# Mutating a nanobody against a C-type lysozyme inhibitor domain-containing protein

The target was a C-type lysozyme inhibitor domain-containing protein from Comamonadaceae.

Target sequence, possibly a single domain of the protein: MKALAAAALALACTAGAVTTAHAALRQVQLVCDAVYMPARTSWNRVVDIGYDDKRVRSVSIDGVPVYTFAIAQTVIMTALDNERIQIDTASQTWTSDFRGQATGQGRCERATP

Starting nanobody, numbered sequentially along the chain: QVQLVESGGGLVQAGGSLRLSCAVSGRTFSDLNFGWFRQAPGKEREFVAGITRILGRTYVADSAKGRFTISRDNAKNSVYLQMDSLKPEDTALYYCAASSILLLPPPLLGLFVDYWGQGTQVTVSS

Co-folded model of the target and the binder:
């Protein structure tokens, strides 16, 4: 007598998983020598930028991630705590305003690997 | 409730060294930027050195660059100012200061101090 093979035909839904490959992320670090007025004192600002072929993906200032930033052509605009910051990647400049009490200006250079 | 208590001041000969300490209580130490300020008689209080809460980056004013070093020790809830090659011009009352601003360039600390210590006297003799 034949054994009842309960062929549980598992309906294998061959749903092809559409995986979007992540674009290769690249990193660049800028060191911006900001001079703060009116006190005329300098401080190096470290900017870490993650990007791919499409856009800027991440920005960190002095090791702190910035979750809200905007890009206008070559300018990264962000605010962190009490400072509004603009980094122009084409002219390689930093400008910032610390709640109207201090303004920073300086040049940025790409950190050497 | 937050207390900054300086110690380590005193009399020292020119060319000598001192280490100032600032003990911190009443607030989470790692949430603060710190700095040292000094005030000589008849002069305005001036910034000496600062250390950030994020990454512990330091800045030393030009008048003290190369001679003074600021540091922090999270395990001891303390901030230090190592002062080497002391000059009579370094004679002043030295204050510890703190600020809770997340990203604060140390030279701007004086604009945003939340807590001041009472000060410790440093006197450098010729």
């Amino acid at each position: 007598m034949k054994a009842l093979a309960a062929a549980a035909l598992a309906l294998a839904c061959t749903a092809g998983a559409v995986t979007t490959a992540h674009a290769a992320l690249r990193q660049v670090q800028l060191v911006c020598d900001a001079v703060y007025m009116p006190a005329r004192t300098s401080w190096n600002r470290v900017v870490d930028i993650g990007y791919d072929d499409k856009r800027v993906r991440s920005v960190s200032i002095d090791g702190v991630p910035v979750y809200t930033f905007a890009i206008a052509q070559t300018v990264i605009m962000t605010a962190l705590d009490n400072e509004r910051i603009q980094i122009d990647t084409a002219s390689q400049t930093w400008t910032s305003d610390f709640r109207g009490q201090a303004t920073g200006q300086g040049r940025c250079e790409r950190a050497t690997p | 409730q937050v207390q900054l208590v300086e110690s380590g001041g005193g009399l020292v000969q020119a060319g000598g060294s001192l280490r100032l300490s600032c003990a911190v209580s009443g607030r989470t130490f790692s949430d603060l930027n710190f700095g040292w300020f000094r005030q000589a008689p008849g002069k305005e209080r001036e910034f000496v050195a600062g250390i950030t809460r994020i990454l512990g980056r330091t800045y030393v004013a030009d008048s003290a660059k190369g001679r003074f070093t600021i540091s922090r020790d999270n395990a001891k809830n303390s901030v230090y100012l190592q002062m080497d090659s002391l000059k009579p011009e370094d004679t002043a009352l030295y204050y510890c200061a703190a600020s809770s601003i997340l990203l604060l360039p140390p030279p701007l600390l004086g604009l945003f101090v939340d807590y001041w210590g009472q000060g410790t006297q440093v006197t450098v003799s010729s």

All structures and effects on binding were predicted by computer, and none was measured.

## CDR3 and the target's aromatic residues

Trial 1 introduced L108Y into the binder, and predicted binding fell steeply. In the starting design, L108 of the CDR3 loop lay against Y36, F98 and A102 of the target, a nonpolar setting well suited to leucine. The tyrosine variant could not be placed reliably on the target, so its contacts were unknown. A longer, rigid ring tipped with a hydroxyl may have needed more room than the site offered. L108 was retained.

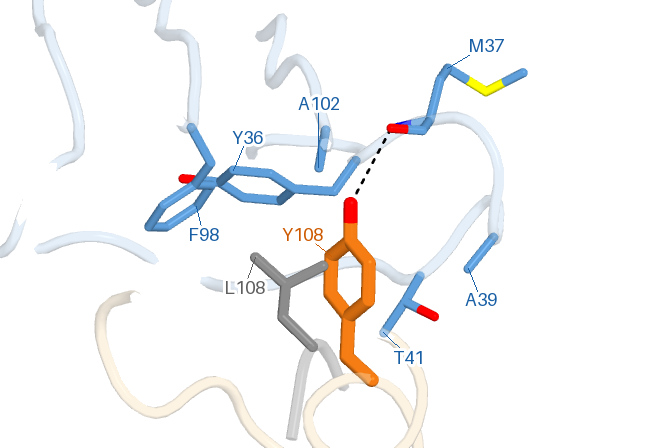
The L108Y site with target residues Y36, F98 and A102, showing the old side chain in gray, the new one in orange and the target's residues in blue. Each close-up shows one of several predicted models, with close polar atoms joined by dashes; the text follows the consensus of the predictions, so the two can differ.

Trial 2 tested P106L, and by the model's reckoning the variant was a stronger binder than the starting design. Both the old proline and the new leucine rested on the target's W43, so the change of residue brought no new partner. Leucine reaches farther from the backbone and may have covered the broad indole ring more effectively. Removing proline's constraint could also have let the loop settle differently. P106L was carried forward, and this variant became the best design so far.

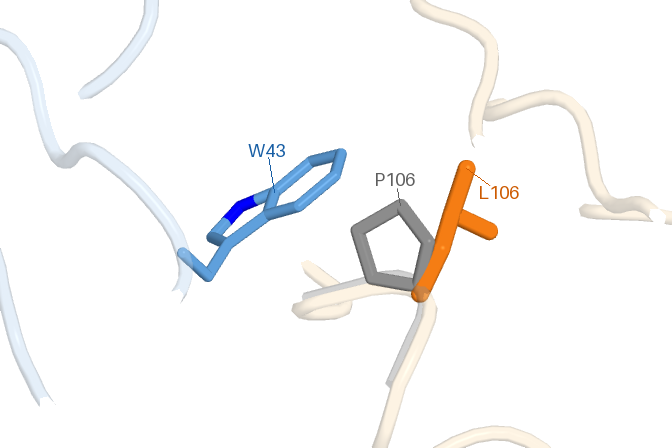
The P106L mutation beside target residue W43.

Trial 3 made F112Y, and the variant was predicted to bind the target worse than the best design so far. The binder's F112 had touched F98 and Q101 of the target, whereas tyrosine kept only F98. Elsewhere in the loop, I101 lost a contact with the target's N82. Tyrosine differs from phenylalanine by a single hydroxyl, which found no hydrogen-bond partner on the target and may have displaced the ring. Phenylalanine stayed.

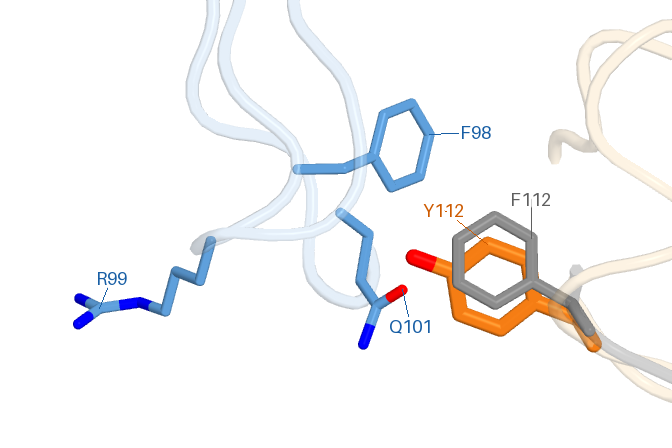
The F112Y mutation with target residues F98, R99 and Q101.

In trial 4, following P107L, the binder was expected to bind far less tightly than the best design so far. P107 had nestled against the target's T41 and W43, and with leucine in its place no dependable arrangement of the complex emerged. Proline restricts the backbone as well as supplying a compact nonpolar surface, and either property could have mattered here. The same substitution had helped one residue earlier, so neighboring prolines facing the same tryptophan need not serve the same purpose. P107 was kept.

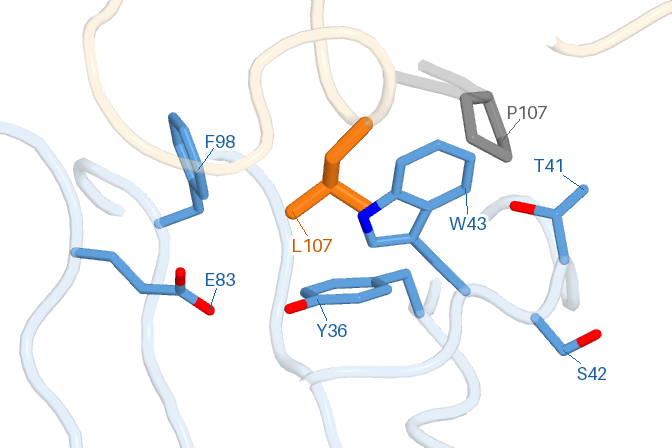
The P107L variant laid onto the earlier design's pose, with target residues including T41, S42 and W43.

In trial 5, after L104Y, the modelled binder held the target much more loosely than the best design so far did. L104 had touched the target's F98 in the starting design, but by this stage it only grazed W43. The tyrosine variant had no trustworthy position on the target. So faint an original contact did not explain so large a loss, although the leucine may have helped to shape the loop. The mutation was discarded.

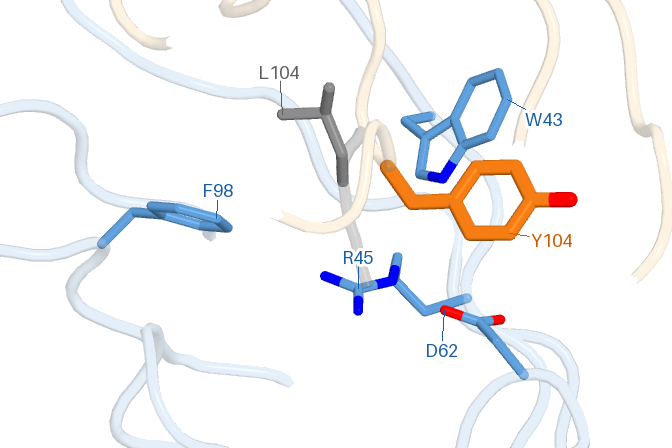
The L104Y variant superimposed on the earlier design's pose, with target residues W43, R45, D62 and F98.

Trial 6 altered the binder by P105F, which greatly loosened its predicted grip. P105 had sat among the target's aromatic residues Y36, W43 and F98. Proline often pairs well with such residues because the hydrogens of its ring interact favorably with aromatic faces. Phenylalanine might seem a natural partner for them too, but it is much larger and lacks the backbone constraint. The model found no convincing way to seat this variant, and P105 remained.

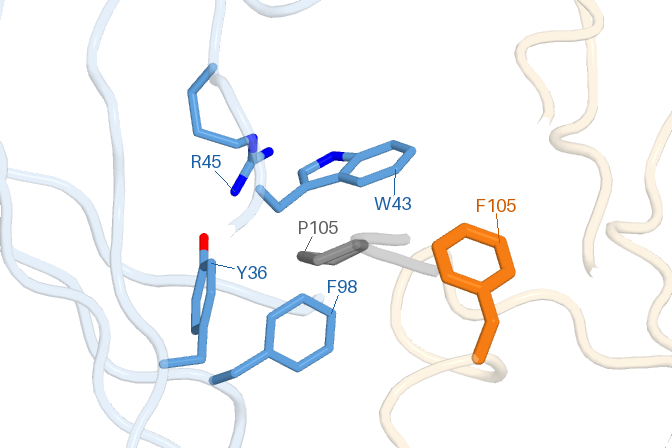
The P105F variant overlaid on the earlier design's pose, with target residues Y36, W43, R45 and F98.

Trial 7 placed P105V at the same position, and the direction of predicted binding was sharply downward. Once more, proline's contacts with the target's Y36, W43 and F98 gave way to an uncertain complex. Valine is nonpolar and close to proline in size, so excess bulk could not readily account for both results. The more likely requirement was proline's ring itself, for its shape or for the bend it imposed on the loop. Proline was again retained.

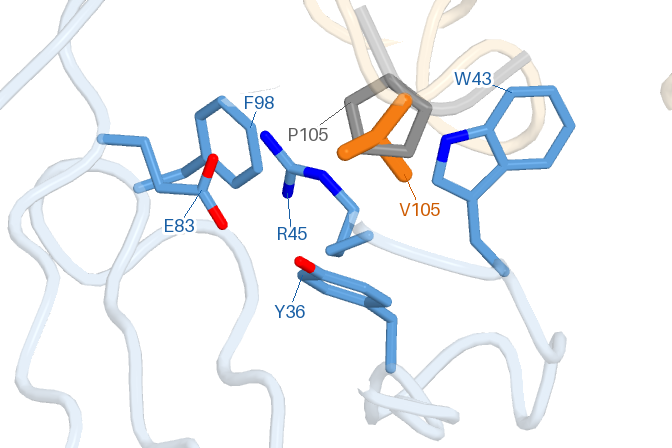
The P105V mutation among target residues including Y36, W43 and F98.

## CDR3 around target residues L80, F98 and W43

Trial 8 tested L103F, which the model judged a far weaker binder than the best design so far. The binder's L103 had occupied a patch formed by I61, D62, V64 and L80 of the target, mostly aliphatic side chains that complement leucine. With phenylalanine, the binding arrangement could not be established. The mutation preserved hydrophobicity, which suggested that the difficulty lay in fitting a flat, rigid ring into this patch. L103 stayed.

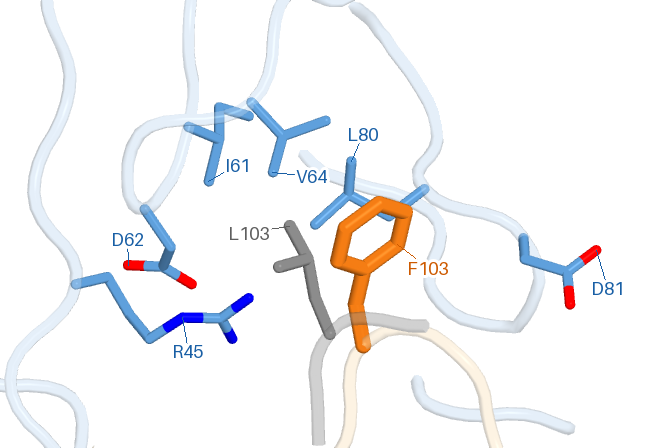
The L103F mutation with target residues including I61, D62, V64 and L80.

Trial 9 made L104H, and this variant was computed to bind the target much worse than the best design so far. The leucine's light touch on the target's W43 again offered little explanation, and the histidine variant yielded no reliable complex to inspect. Tyrosine and histidine both put a ring bearing polar atoms in place of an aliphatic group, which the loop may not have accommodated. A residue could thus matter while making very little contact with the target. L104 was kept.

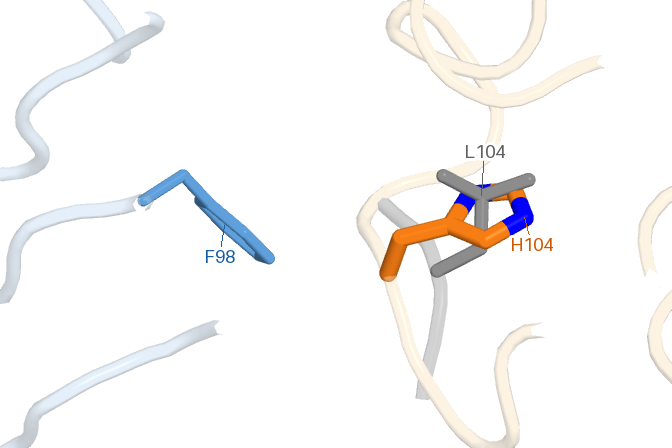
The L104H mutation with target residue F98.

In trial 10, following F112H, the binder was predicted to bind less tightly than the best design so far. Phenylalanine had lain against the target's F98 and Q101. Histidine kept F98, gave up Q101 and reached R99, with which it formed a hydrogen bond. A bond at an exposed surface competes with water, and this one evidently did not make up for what was lost. Together with F112Y, the result suggested a preference for a wholly nonpolar ring beside F98, and F112 remained.

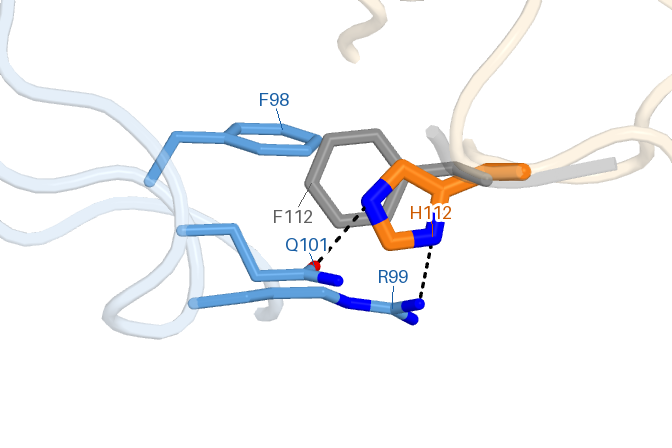
The F112H mutation with target residues F98, R99 and Q101.

In trial 11, after L103M, the modelled binder held the target about as tightly as the best design so far did. Methionine preserved leucine's contacts with the target's I61, V64 and L80, lost D62 and made a backbone hydrogen bond to D81. Its flexible chain could presumably adapt to the patch as phenylalanine could not.

Elsewhere, the binder's L102 gained a contact with V64, while I101 parted from N82 and F112 from Q101. The last two losses had also accompanied F112Y, so they alone probably did not explain that earlier result. With no clear advantage, L103M was not carried forward.

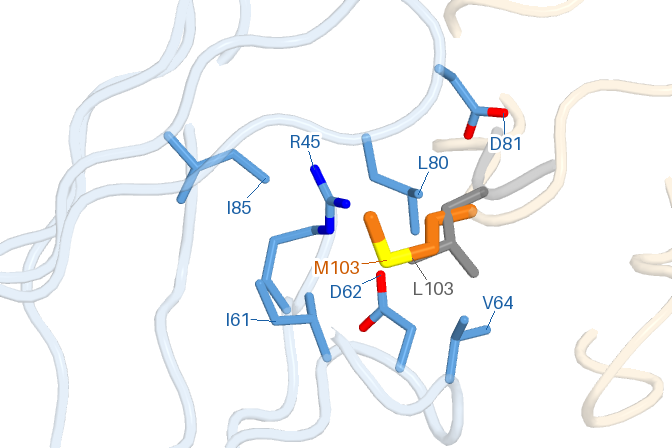
The L103M mutation with target residues including I61, V64, L80 and D81.

Trial 12 altered the binder by L106I, leaving its predicted grip essentially as it was. Isoleucine lay against the target's W43 just as leucine had. The two side chains are equal in size but branch at different carbons, so this position appeared to need nonpolar coverage of the tryptophan more than one exact shape. L106 stayed in the design.

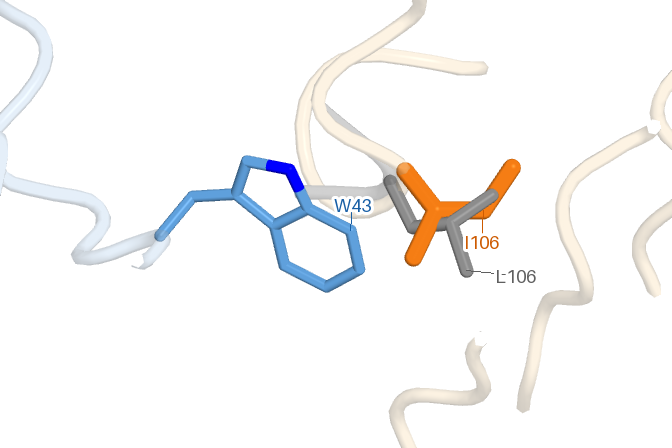
The L106I mutation beside target residue W43.

## CDR2 and CDR3 near target residues S42 and D81

Trial 13 introduced Y59R into CDR2, and predicted binding moved upward. The binder's Y59 had rested on the target's W43. Arginine maintained that contact and added a hydrogen bond to the backbone of the target's S42. Its long chain can lie along an aromatic ring while its charged tip donates hydrogen bonds, a combination that plausibly explained the gain. Unlike F112H, this mutation added a bond without surrendering an existing partner. Y59R joined P106L in the best design so far.

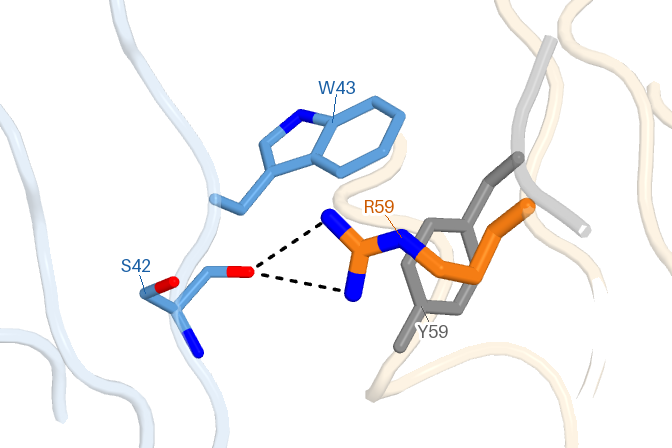
The Y59R mutation with target residues S42 and W43.

Trial 14 returned to CDR3 with L103I, a far weaker binder than the best design so far in the model's estimation. In the design carrying R59, L103 touched the target's I61, D62, V64 and L80 and also made a backbone hydrogen bond to D81. Isoleucine kept D62, V64 and L80 but lost both I61 and the hydrogen bond.

Isoleucine branches next to the backbone, which may have limited its reach and disturbed the main chain. Leucine and methionine both lack that early branch, and both reached I61. An exchange that had been harmless at position 106 was therefore costly here, and L103 was retained.

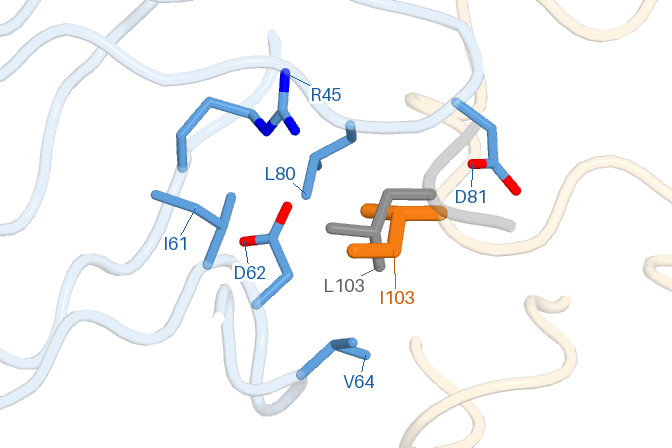
The L103I mutation with target residues including I61, V64, L80 and D81.

## CDR2 position 52 and target residue W43

Trial 15 made T52W, and the variant was predicted to bind the target far worse than the best design so far. The binder's small T52 had touched the target's W43. Tryptophan touched W43 as well and extended to D62, so the contacts alone did not account for the decline. Its bulk may have crowded a region where the binder's R57, R59 and several CDR3 residues already converged on W43. The mutation was rejected.

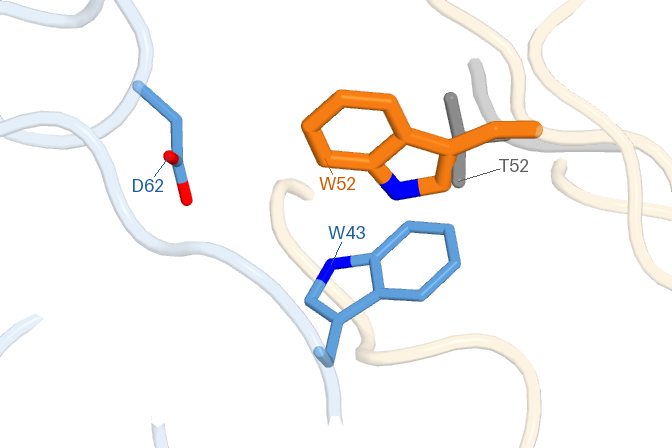
The T52W mutation with target residues W43 and D62.

In trial 16, following T52L, the binder was expected to bind less tightly than the best design so far. Leucine preserved threonine's contact with the target's W43, but the binder's L103 lost its contact with D62. The decline was smaller than with tryptophan, consistent with milder crowding, though both mutations also removed threonine's hydroxyl. Leucine had helped beside W43 at position 106, but that benefit did not transfer, and T52 stayed.

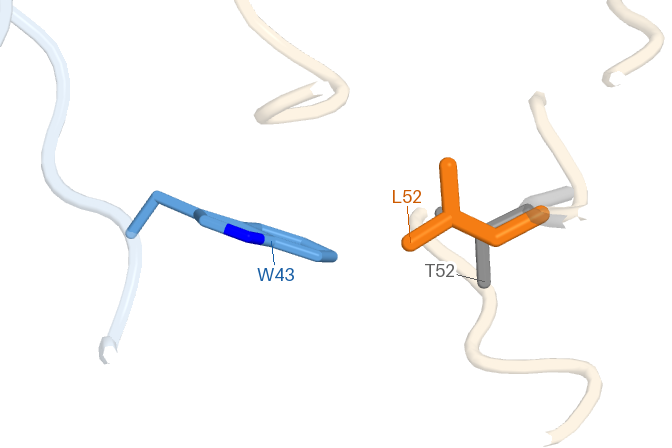
The T52L mutation beside target residue W43.

In trial 17, after T52N, the modelled binder held the target more loosely than the best design so far did. Asparagine only brushed the target's W43, against which threonine had made proper contact. It is polar and only a little larger than threonine, but lacks the methyl group that could meet the ring. All three replacements thus pointed toward threonine's compact, branched shape as the useful feature, and T52 was kept.

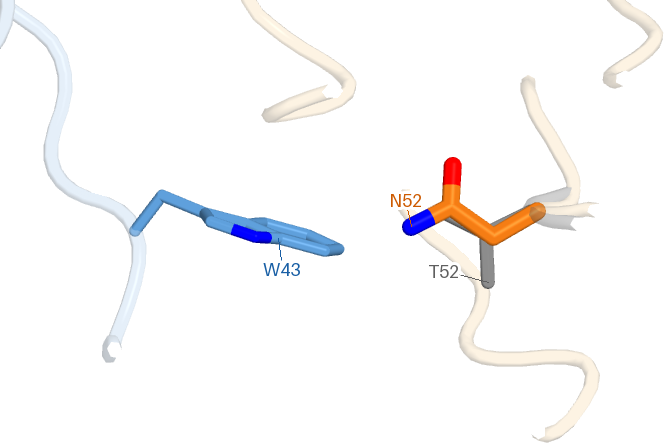
The T52N mutation beside target residue W43.

## The complete interface

The best design overall carried P106L and Y59R. It was predicted to bind far better than the starting nanobody, although its modelled interface was only moderately certain.

Final sequence: QVQLVESGGGLVQAGGSLRLSCAVSGRTFSDLNFGWFRQAPGKEREFVAGITRILGRTRVADSAKGRFTISRDNAKNSVYLQMDSLKPEDTALYYCAASSILLLPLPLLGLFVDYWGQGTQVTVSS

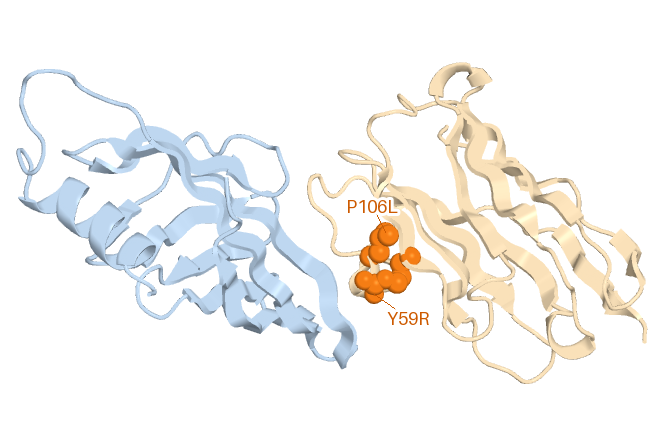
The whole final complex, with the target in pale blue, the binder in pale orange and the side chains that differ from the start as orange spheres.

The predictions favored a binder built around the target's W43, which was contacted by T52, R57 and R59 of CDR2 and by P105, L106 and P107 of CDR3. They favored a compact threonine at 52, prolines at 105 and 107, and leucine or isoleucine at 106. Arginine was preferred to tyrosine at 59, where it also bonded to the target's S42 backbone. The binder's R57 made a similar bond to the N44 backbone but was never varied.

On the target's Y36 and F98 surface, the predictions favored leucine at binder position 108 and phenylalanine at 112. The patch formed by the target's I61, V64 and L80 suited leucine or methionine at 103, and leucine was preferred at 104 despite its scant contact. The changes to avoid, on this computed evidence, were aromatic rings at 52, 103, 104 and 108, branching next to the backbone at 103, polar rings at 112, and replacement of either remaining CDR3 proline.